# Substitutions at the interface of a minibinder and a MarR-type protein

The target is an HTH marR-type domain-containing protein from the Terrabacteria group, and the sequence used may be a single domain of it. Its binding site is mostly helical, with exposed hydrophobic side chains interspersed among charged and polar groups, and extends into neighbouring loops.

Target sequence: MPLTVVRREHAHLYARQPRSAAAKTAVDALLRLQHAEEQQIEAARVETGLTKNESLALRYLLQAHRDQRPMGPKDLAVMLSVSNASVTKLVDGLVASGDLVRAAHPTDRRQQVLEPTDQAAAKIGASYASFHEAVVRVLDGLSDDENEVLTTTLSAIVDALANGSPAPVDEYTVPADAD

Starting minibinder, 94 residues: MTIFNKFYDLFQGARLAARDGLKKAKTDEQKARIKHVESKVIGQYQNFFYLYWFYGPNAGEPDIKAFFERQFRDFKRLVKRLDDVIAEVAEENN

Predicted starting complex, target first:
Amino acid sequence: MPLTVVRREHAHLYARQPRSAAAKTAVDALLRLQHAEEQQIEAARVETGLTKNESLALRYLLQAHRDQRPMGPKDLAVMLSVSNASVTKLVDGLVASGDLVRAAHPTDRRQQVLEPTDQAAAKIGASYASFHEAVVRVLDGLSDDENEVLTTTLSAIVDALANGSPAPVDEYTVPADAD
Amino acid sequence: MTIFNKFYDLFQGARLAARDGLKKAKTDEQKARIKHVESKVIGQYQNFFYLYWFYGPNAGEPDIKAFFERQFRDFKRLVKRLDDVIAEVAEENN
């Protein structure tokens, strides 16, 4: 395997390296956090049998139910950024599993509302509380100054990715489009 | 109306406007510009939804209320950027 060819491909992905050992360690920590989140999502999928979109759909529906906001399949398709056909398939599966019930809209009986069941609430509660609890426990152990630095740093990274700012005009390659 | 309903209504309006704008866009470049900003709107709404899942029961508390009001102001600015891109694409097609 030619080292130059392999390095050129990896250099395209990581053309700009952190300048310090501390910055390299921070980049490594961010990548480990991303992996830990992915593992939490997969563990929840295995434990509950829910896909990512099924879990997200139930979260939207449970929150809408709590806030007394009727939500139907069309609303769910918008919220999930998926086709109406995909929502129909997803809803049918959740009804079959006992996680959803179809009902008439409270003010327009021609419209359909999706009602989450107690089973759905139990699945979602179990799946997501541990991640949030872990994050809160750690951040509550930090000083206000430490949390401010964390907030500023993470916000700057998010802003750089979300705004699609032009890369500085210099030697490094433009990172893959994060947008 | 609740902060949840303010976010939800603005988000739904933005999603509908983007769908209409994408139908009227003529080139892949124009569609990509709309989708780019729409993806940011979707991402910011999903971040709000996560935070509201956990903090929403206390949304009346002054610090939490102020937090969500700042989030909503930022969200309004992002939706305006989407509306501006949609309008720019429409102007290019005249």
């Amino acid at each position: 395997m030619p080292l130059t060819v392999v390095r050129r491909e990896h250099a395209h992905l990581y053309a700009r390296q952190p300048r310090s050992a501390a910055a390299k360690t921070a980049v490594d920590a961010l990548l480990r956090l991303q992996h830990a989140e992915e593992q939490q999502i997969e563990a929840a999928r295995v434990e509950t049998g829910l896909t990512k979109n099924e879990s997200l759909a139930l979260r939207y529906l449970l929150q809408a139910h709590r806030d007394q906001r009727p939500m139907g399949p069309k609303d769910l398709a918008v919220m999930l950024s998926v086709s109406n056909a995909s929502v129909t398939k997803l809803v049918d599966g959740l009804v079959a599993s006992g996680d959803l019930v179809r009902a008439a809209h409270p003010t327009d009986r021609r419209q359909q509302v999706l009602e989450p069941t107690d089973q759905a609430a139990a699945k979602i509660g179990a799946s997501y509380a541990s991640f949030h609890e872990a994050v809160v426990r750690v951040l509550d152990g930090l000083s206000d100054d430490e949390n401010e630095v964390l907030t500023t740093t993470l916000s700057a990274i998010v802003d750089a990715l979300a705004n699609g700012s032009p890369a500085p005009v210099d030697e490094y390659t433009v990172p893959a489009d994060a947008d | 109306m609740t902060i949840f309903n303010k976010f939800y209504d603005l988000f739904q309006g933005a999603r509908l406007a983007a769908r209409d704008g994408l139908k009227k866009a003529k080139t892949d470049e124009q569609k990509a510009r709309i989708k780019h900003v729409e993806s940011k709107v979707i991402g910011q709404y999903q971040n709000f939804f996560y935070l509201y899942w956990f903090y929403g029961p206390n949304a009346g508390e002054p610090d939490i209320k102020a937090f969500f009001e700042r989030q909503f102001r930022d969200f309004k600015r992002l939706v305006k950027r989407l509306d501006d891109v949609i309008a720019e694409v429409a102007e290019e097609n005249n």

All structures and binding effects here are computed, and none is measured experimentally. Each mutant is built on and compared with the incumbent, the best design up to that point. Target residues are labelled as such, and all others belong to the binder.

## Polar contacts around target D67 and R69, and the helix 2 surface

After Y52K, predicted affinity for the target is about the same. On helix 2, Y52 lies against target Q63 and D67 and hydrogen-bonds to the latter. Lysine instead forms a salt bridge with target D67, which may compensate for the missing ring. Elsewhere, F4 loses its packing while F11, Q46 and Y50 gain some. The starting design remains the incumbent.

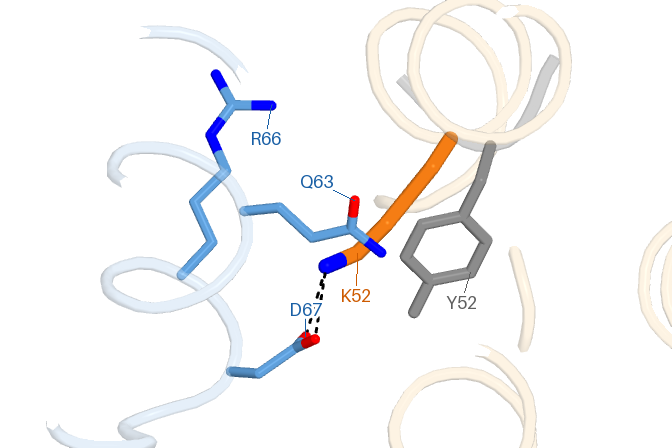
Y52K beside target Q63, R66 and D67, with the old side chain in gray, the new one in orange and target residues in blue. The close-ups each come from a single predicted structure, whose polar contacts are dashed; the discussion ignores those that don't recur across predictions.

Relative to the incumbent, N5M is predicted to bind far worse. N5, on helix 1, hydrogen-bonds to target R69, and methionine has no amide oxygen to offer the arginine. Loss of that bond is a plausible cause, although the mutant cannot be placed reliably on the target. Asparagine stays.

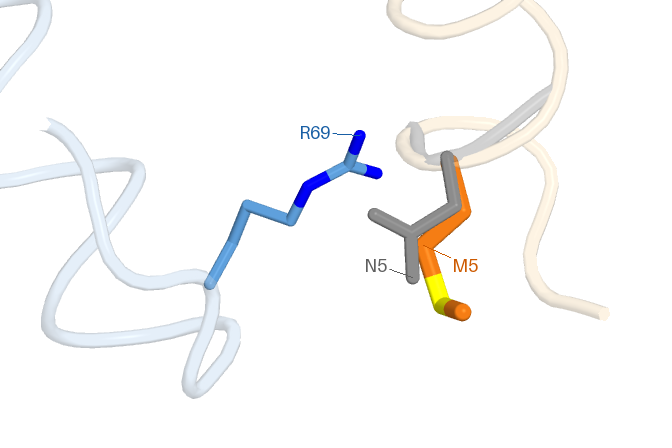
N5M, laid onto the earlier design's pose, beside target R69.

For H36D with F54I, the predicted outcome is a loss of affinity. Both positions lie on helix 2, where H36 grazes target A162 and N163 and F54 rests on target H132. The pair introduces a negative charge at one site and removes an aromatic ring at the other. No dependable pose emerges, and the two effects cannot be separated. Neither substitution is kept.

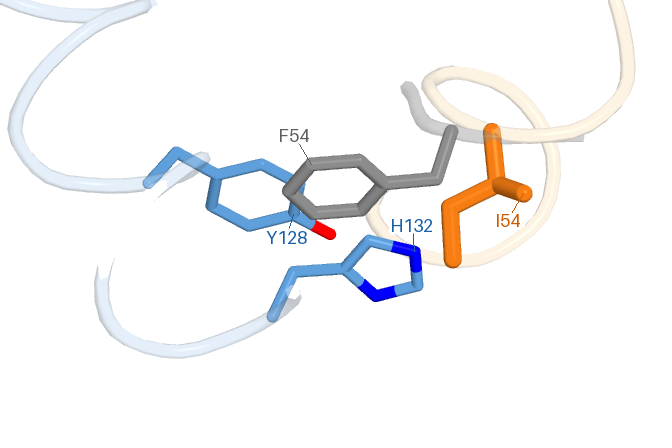
F54I beside target Y128 and H132.

The computed outcome of D9H for engagement of the target is a loss. D9, a helical turn from N5, forms a salt bridge with target R69. A largely neutral histidine would give up that attraction, which may explain the result, though the mutant's binding geometry is uncertain. Aspartate is retained.

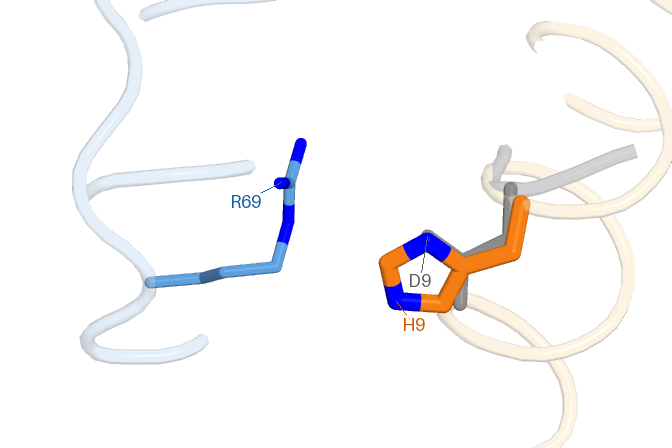
D9H beside target R69.

After N5E, modelled affinity is far lower. Glutamate could in principle replace the N5 hydrogen bond to target R69 with a salt bridge, yet no convincing complex is obtained. Methionine and glutamate are both longer than asparagine, suggesting that short reach and polar geometry matter more here than complementary charge. The incumbent is unchanged.

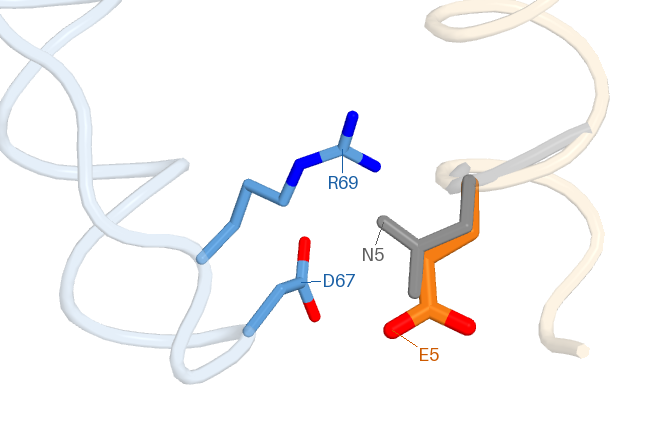
N5E, laid onto the earlier design's pose, beside target D67 and R69.

## The patches around target A162 and M79

Relative to the incumbent, H36Y is expected to bind about equally well. Where histidine only brushes target A162 and N163, tyrosine packs against target A162 and hydrogen-bonds to the backbone of target L161, A162 and G164. W53 also meets target Y128. The added contacts bring no clear advantage, perhaps because the new bonds merely replace bonds to water, and H36 stays.

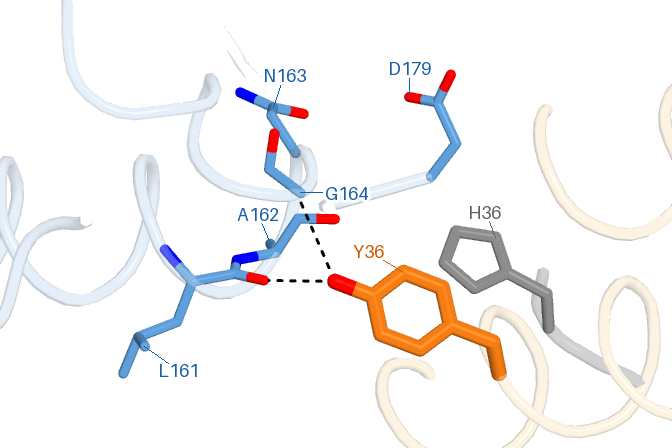
H36Y beside target L161, A162, N163 and G164.

For K40F with Y45F, the predicted outcome is a gain of affinity. On helix 2, K40 packs only against target A162, whereas F40 covers target V158, L161 and A162, a nonpolar patch suited to a phenyl ring. Y45 touches target Y60 and M79, and F45, lacking the hydroxyl, keeps the methionine contact.

The binder also shifts. H36 bonds to the backbone of target L161, Q12 reaches target V78, and F4 moves from target D67 to target R69, which loses its packing with Y8 and its salt bridge with D9. Better hydrophobic burial is a reasonable explanation, but neither substitution can be credited alone. The double mutant becomes the incumbent.

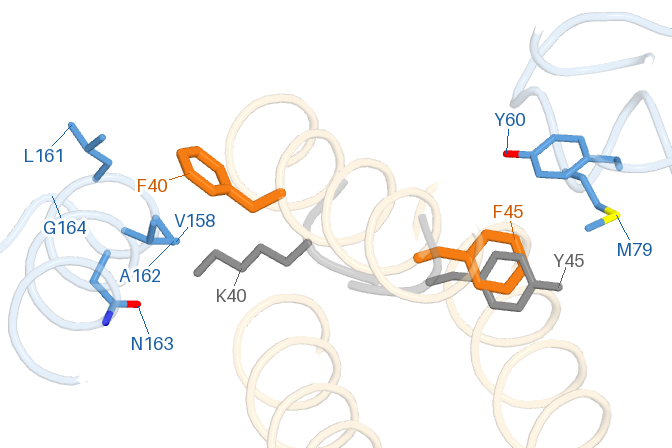
K40F and Y45F with target Y60, M79, V158, L161 and A162.

## Helix 3 and the rim near target R66

The computed outcome of V89I for engagement of the target is essentially no change. Neither valine nor the slightly larger isoleucine makes a persistent target contact from this helix 3 position. W53 picks up packing against target I124 without evident benefit, and the substitution is not carried forward.

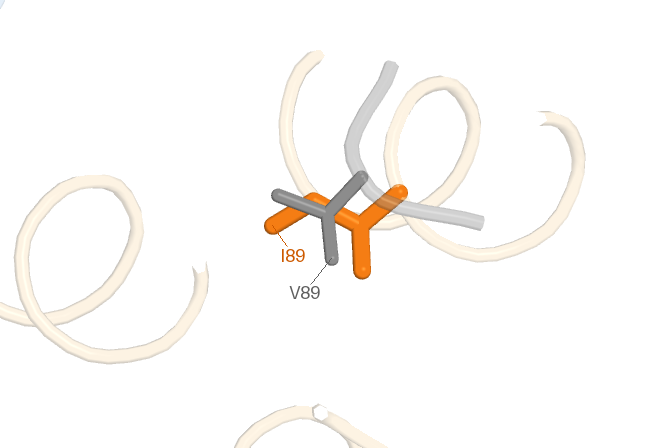
V89I, with no target residue close enough to be drawn.

After P57K, predicted affinity stays about level. P57, in the loop following helix 2, leans on target R66, while lysine finds no lasting partner. W53 now packs against that arginine and Y55 hydrogen-bonds to target H132, possibly making up the difference. Proline is kept.

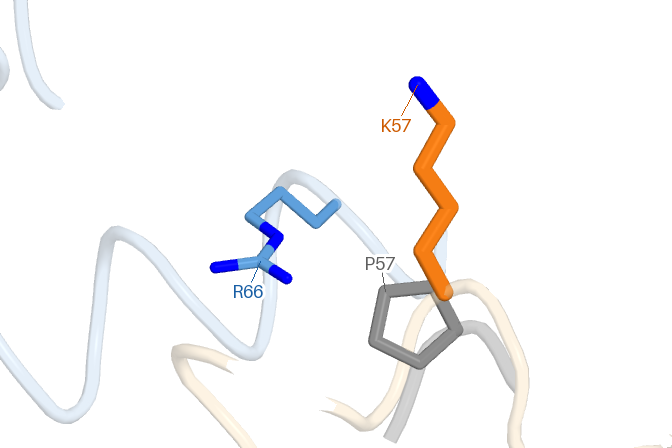
P57K beside target R66.

Relative to the incumbent, Y52N with F54I is predicted to bind about the same. N52 retains the backbone hydrogen bond to target R66, but exchanges tyrosine's packing on target Q63 and bond to target D67 for a hydrogen bond to target Q63. I54 packs against target H132, as phenylalanine does. Neither ring appears indispensable in this combination. That hints at H36D as the source of the earlier loss with F54I, although the backgrounds differ. Neither substitution is adopted.

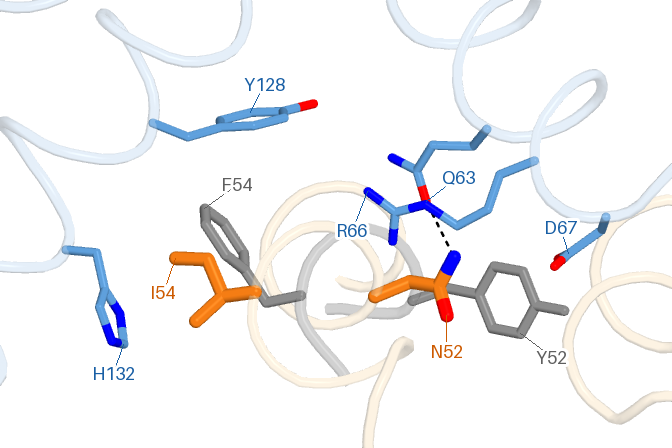
Y52N and F54I with target Q63, R66, D67, Y128 and H132.

## The helical face around target Y60

For I42D, the predicted outcome is no appreciable change in affinity. I42, on helix 2, has only a glancing contact with target S81, and aspartate has a similarly faint one with target Y60. The position seems peripheral enough to accept a charge. The incumbent stands.

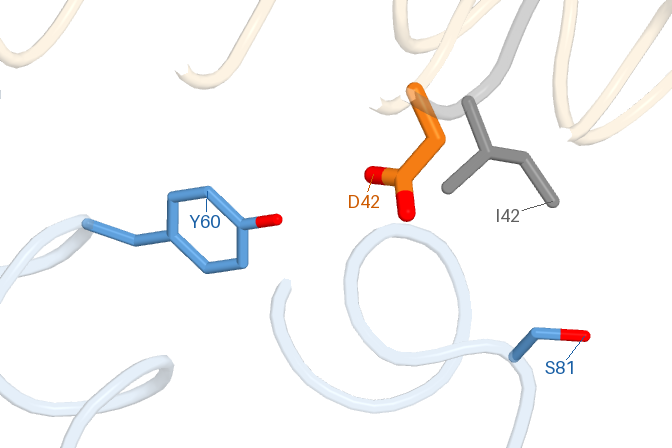
I42D beside target Y60 and S81.

The modelled effect of I42Y on engagement of the target is negligible. In place of isoleucine's light touch on target S81, the larger ring only skims target L56, Y60 and M79. The salt bridge from D9 to target R69 returns without a net gain. Tolerance of both aspartate and tyrosine suggests that position 42 contributes little, and isoleucine remains.

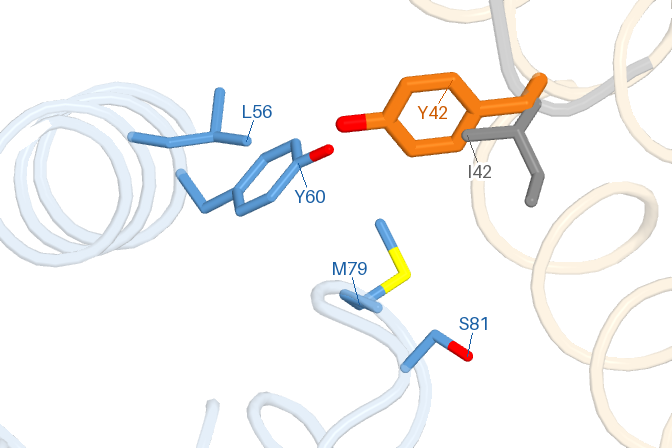
I42Y beside target L56, Y60, M79 and S81.

After Q46I with W53Q, predicted affinity is far lower. In the incumbent's helix 2, Q46 scarcely reaches target Y60, whereas W53 packs against target L62 and Q63 and has a backbone hydrogen bond to target R66. Replacing the broad indole with a polar amide is the likelier cause, but the substitutions are not tested apart and the mutant has no trustworthy pose. Both are discarded.

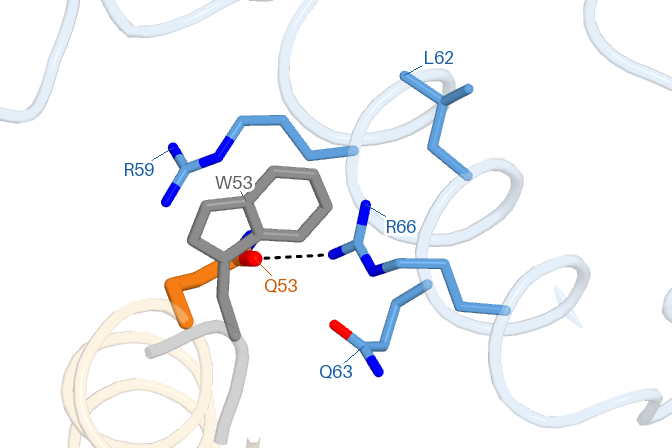
W53Q beside target R59, L62, Q63 and R66.

## The surface spanning target Q63 and M79

Relative to the incumbent, Y8F is expected to bind much the same. On helix 1, Y8 hydrogen-bonds to target D75 and lies against target V78 and M79. Phenylalanine cannot make that bond but packs against target R69, M71 and M79, suggesting that a ring without the hydroxyl suffices. Tyrosine stays.

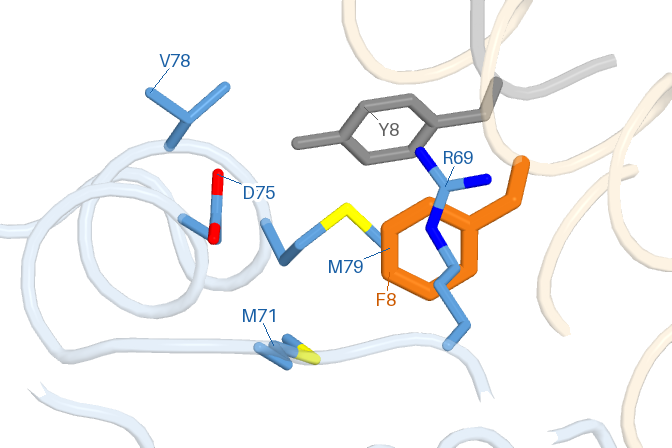
Y8F beside target R69, M71, D75, V78 and M79.

For F4H with F54Y, the predicted outcome is reduced affinity. F4, on helix 1, rests on target R69 and M79. In a shifted pose, H4 sits against target Q63 and D67 and hydrogen-bonds to the aspartate. Y54 keeps the packing on target H132 and adds a hydrogen bond to it. Meanwhile, Y52 loses its bond to target D67, and Q12 and Y55 lose their packing on target V78 and H132, respectively. The new polar groups may not repay the cost of shedding water, but which substitution is responsible is unresolved. Neither is retained.

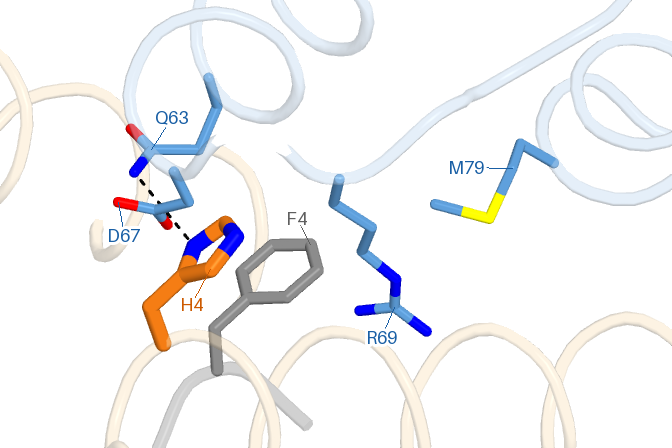
F4H beside target Q63, D67, R69 and M79.

The computed outcome of F49L for engagement of the target is a large improvement. F49, on helix 2, sits among target R59, Y60, Q63 and M79. Leucine gives up the methionine contact, keeps the others and adds a backbone hydrogen bond to target Q63. F4 gains packing on target A64 and D67, and Y8 on target R69, while Q12, R15 and Y52 shed some contacts. The smaller, branched side chain may let the helices seat more comfortably, though the contacts alone do not explain the size of the gain. This mutant becomes the incumbent.

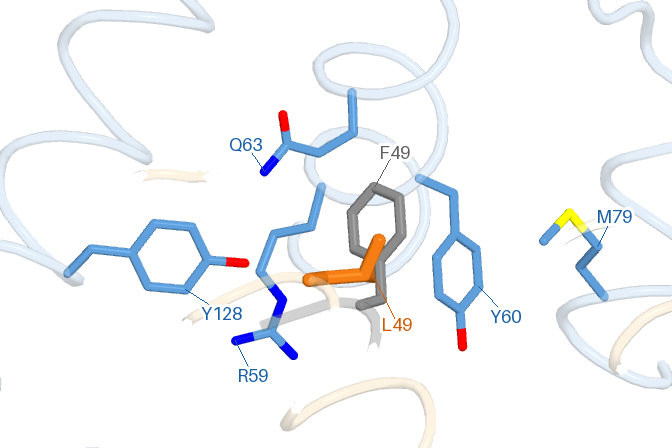
F49L beside target R59, Y60, Q63, M79 and Y128.

After Q12Y, predicted affinity for the target is higher. On helix 1, Q12 hydrogen-bonds to target R69 and D75 and touches target M79. Tyrosine drops the arginine bond, preserves the one to target D75, and spreads over target D75, V78 and M79. The benefit probably comes from covering more nonpolar surface while still satisfying the aspartate. Q12Y is carried forward into the new incumbent.

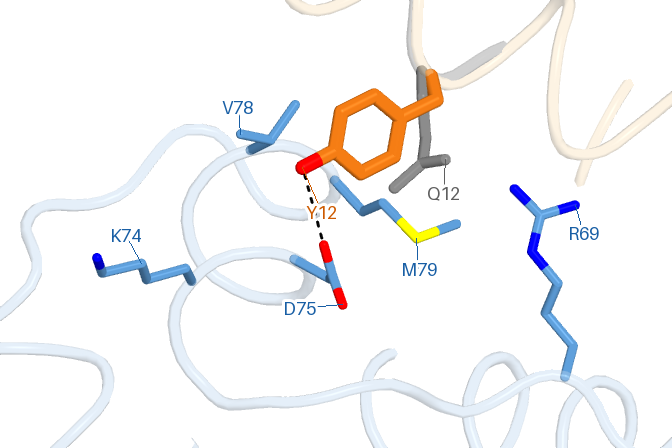
Q12Y beside target R69, D75, V78 and M79.

Relative to the incumbent, R15W with L49H is predicted to bind far worse. R15, on helix 1, lies along target V78 and M79 and hydrogen-bonds to the latter's backbone, whereas tryptophan keeps only the valine contact. H49 retains leucine's neighbours, target R59, Y60 and Q63, and hydrogen-bonds to the glutamine. T2 and F4 both lose contact with target D67. The missing backbone bond, a polar ring in a site that suits leucine, or both could account for the decline. The pair is rejected.

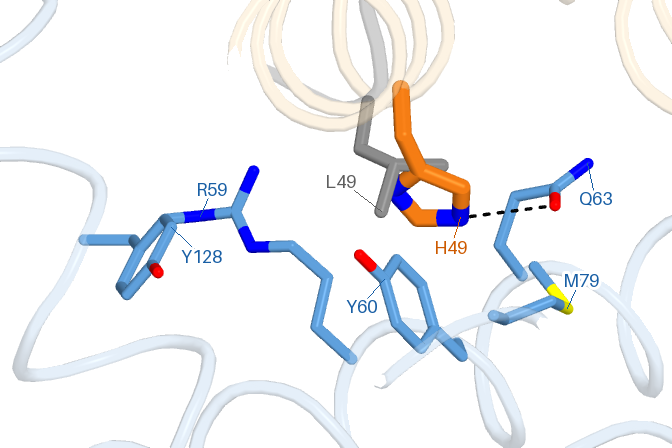
L49H beside target R59, Y60, Q63, M79 and Y128.

## The interface as a whole

The best design in the series carries Q12Y, K40F, Y45F and F49L. It is predicted to bind far better than the starting design, and its interface is modelled with confidence.

Final sequence: MTIFNKFYDLFYGARLAARDGLKKAKTDEQKARIKHVESFVIGQFQNFLYLYWFYGPNAGEPDIKAFFERQFRDFKRLVKRLDDVIAEVAEENN

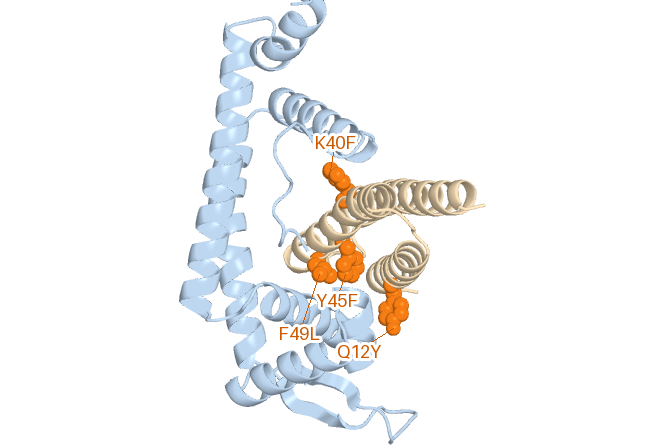
The final complex, with the target in pale blue, the binder in pale orange and the side chains that differ from the start as orange spheres.

The predictions favor a binder that pairs well-fitted hydrophobic side chains with specific polar contacts. On helix 1, they favor a short amide at position 5 and a carboxylate at position 9, both facing target R69. Position 8 accepts tyrosine or phenylalanine against target M79. Tyrosine at position 12 both bonds to target D75 and covers target V78 and M79, and R15 is best left in place to reach the backbone of target M79.

On helix 2, the clearest preference is for leucine over phenylalanine at position 49, against target R59, Y60 and Q63. Phenylalanines at positions 40 and 45 are favored as a pair, the first on target V158, L161 and A162 and the second on target Y60 and M79. A large aromatic at position 53 appears worth keeping against target L62 and Y128, alongside Y50 and F54 at target H132. Positions 42, 52, 57 and 89 tolerate the substitutions tried without benefiting from them.

The predictions argue against methionine or glutamate at position 5 and histidine at position 9. They also disfavor H36D with F54I, Q46I with W53Q, F4H with F54Y, and R15W with L49H, each judged as a pair. Extra hydrogen bonds alone do not reliably raise predicted affinity, and the favored designs instead adjust nonpolar packing while retaining N5, D9 and R15.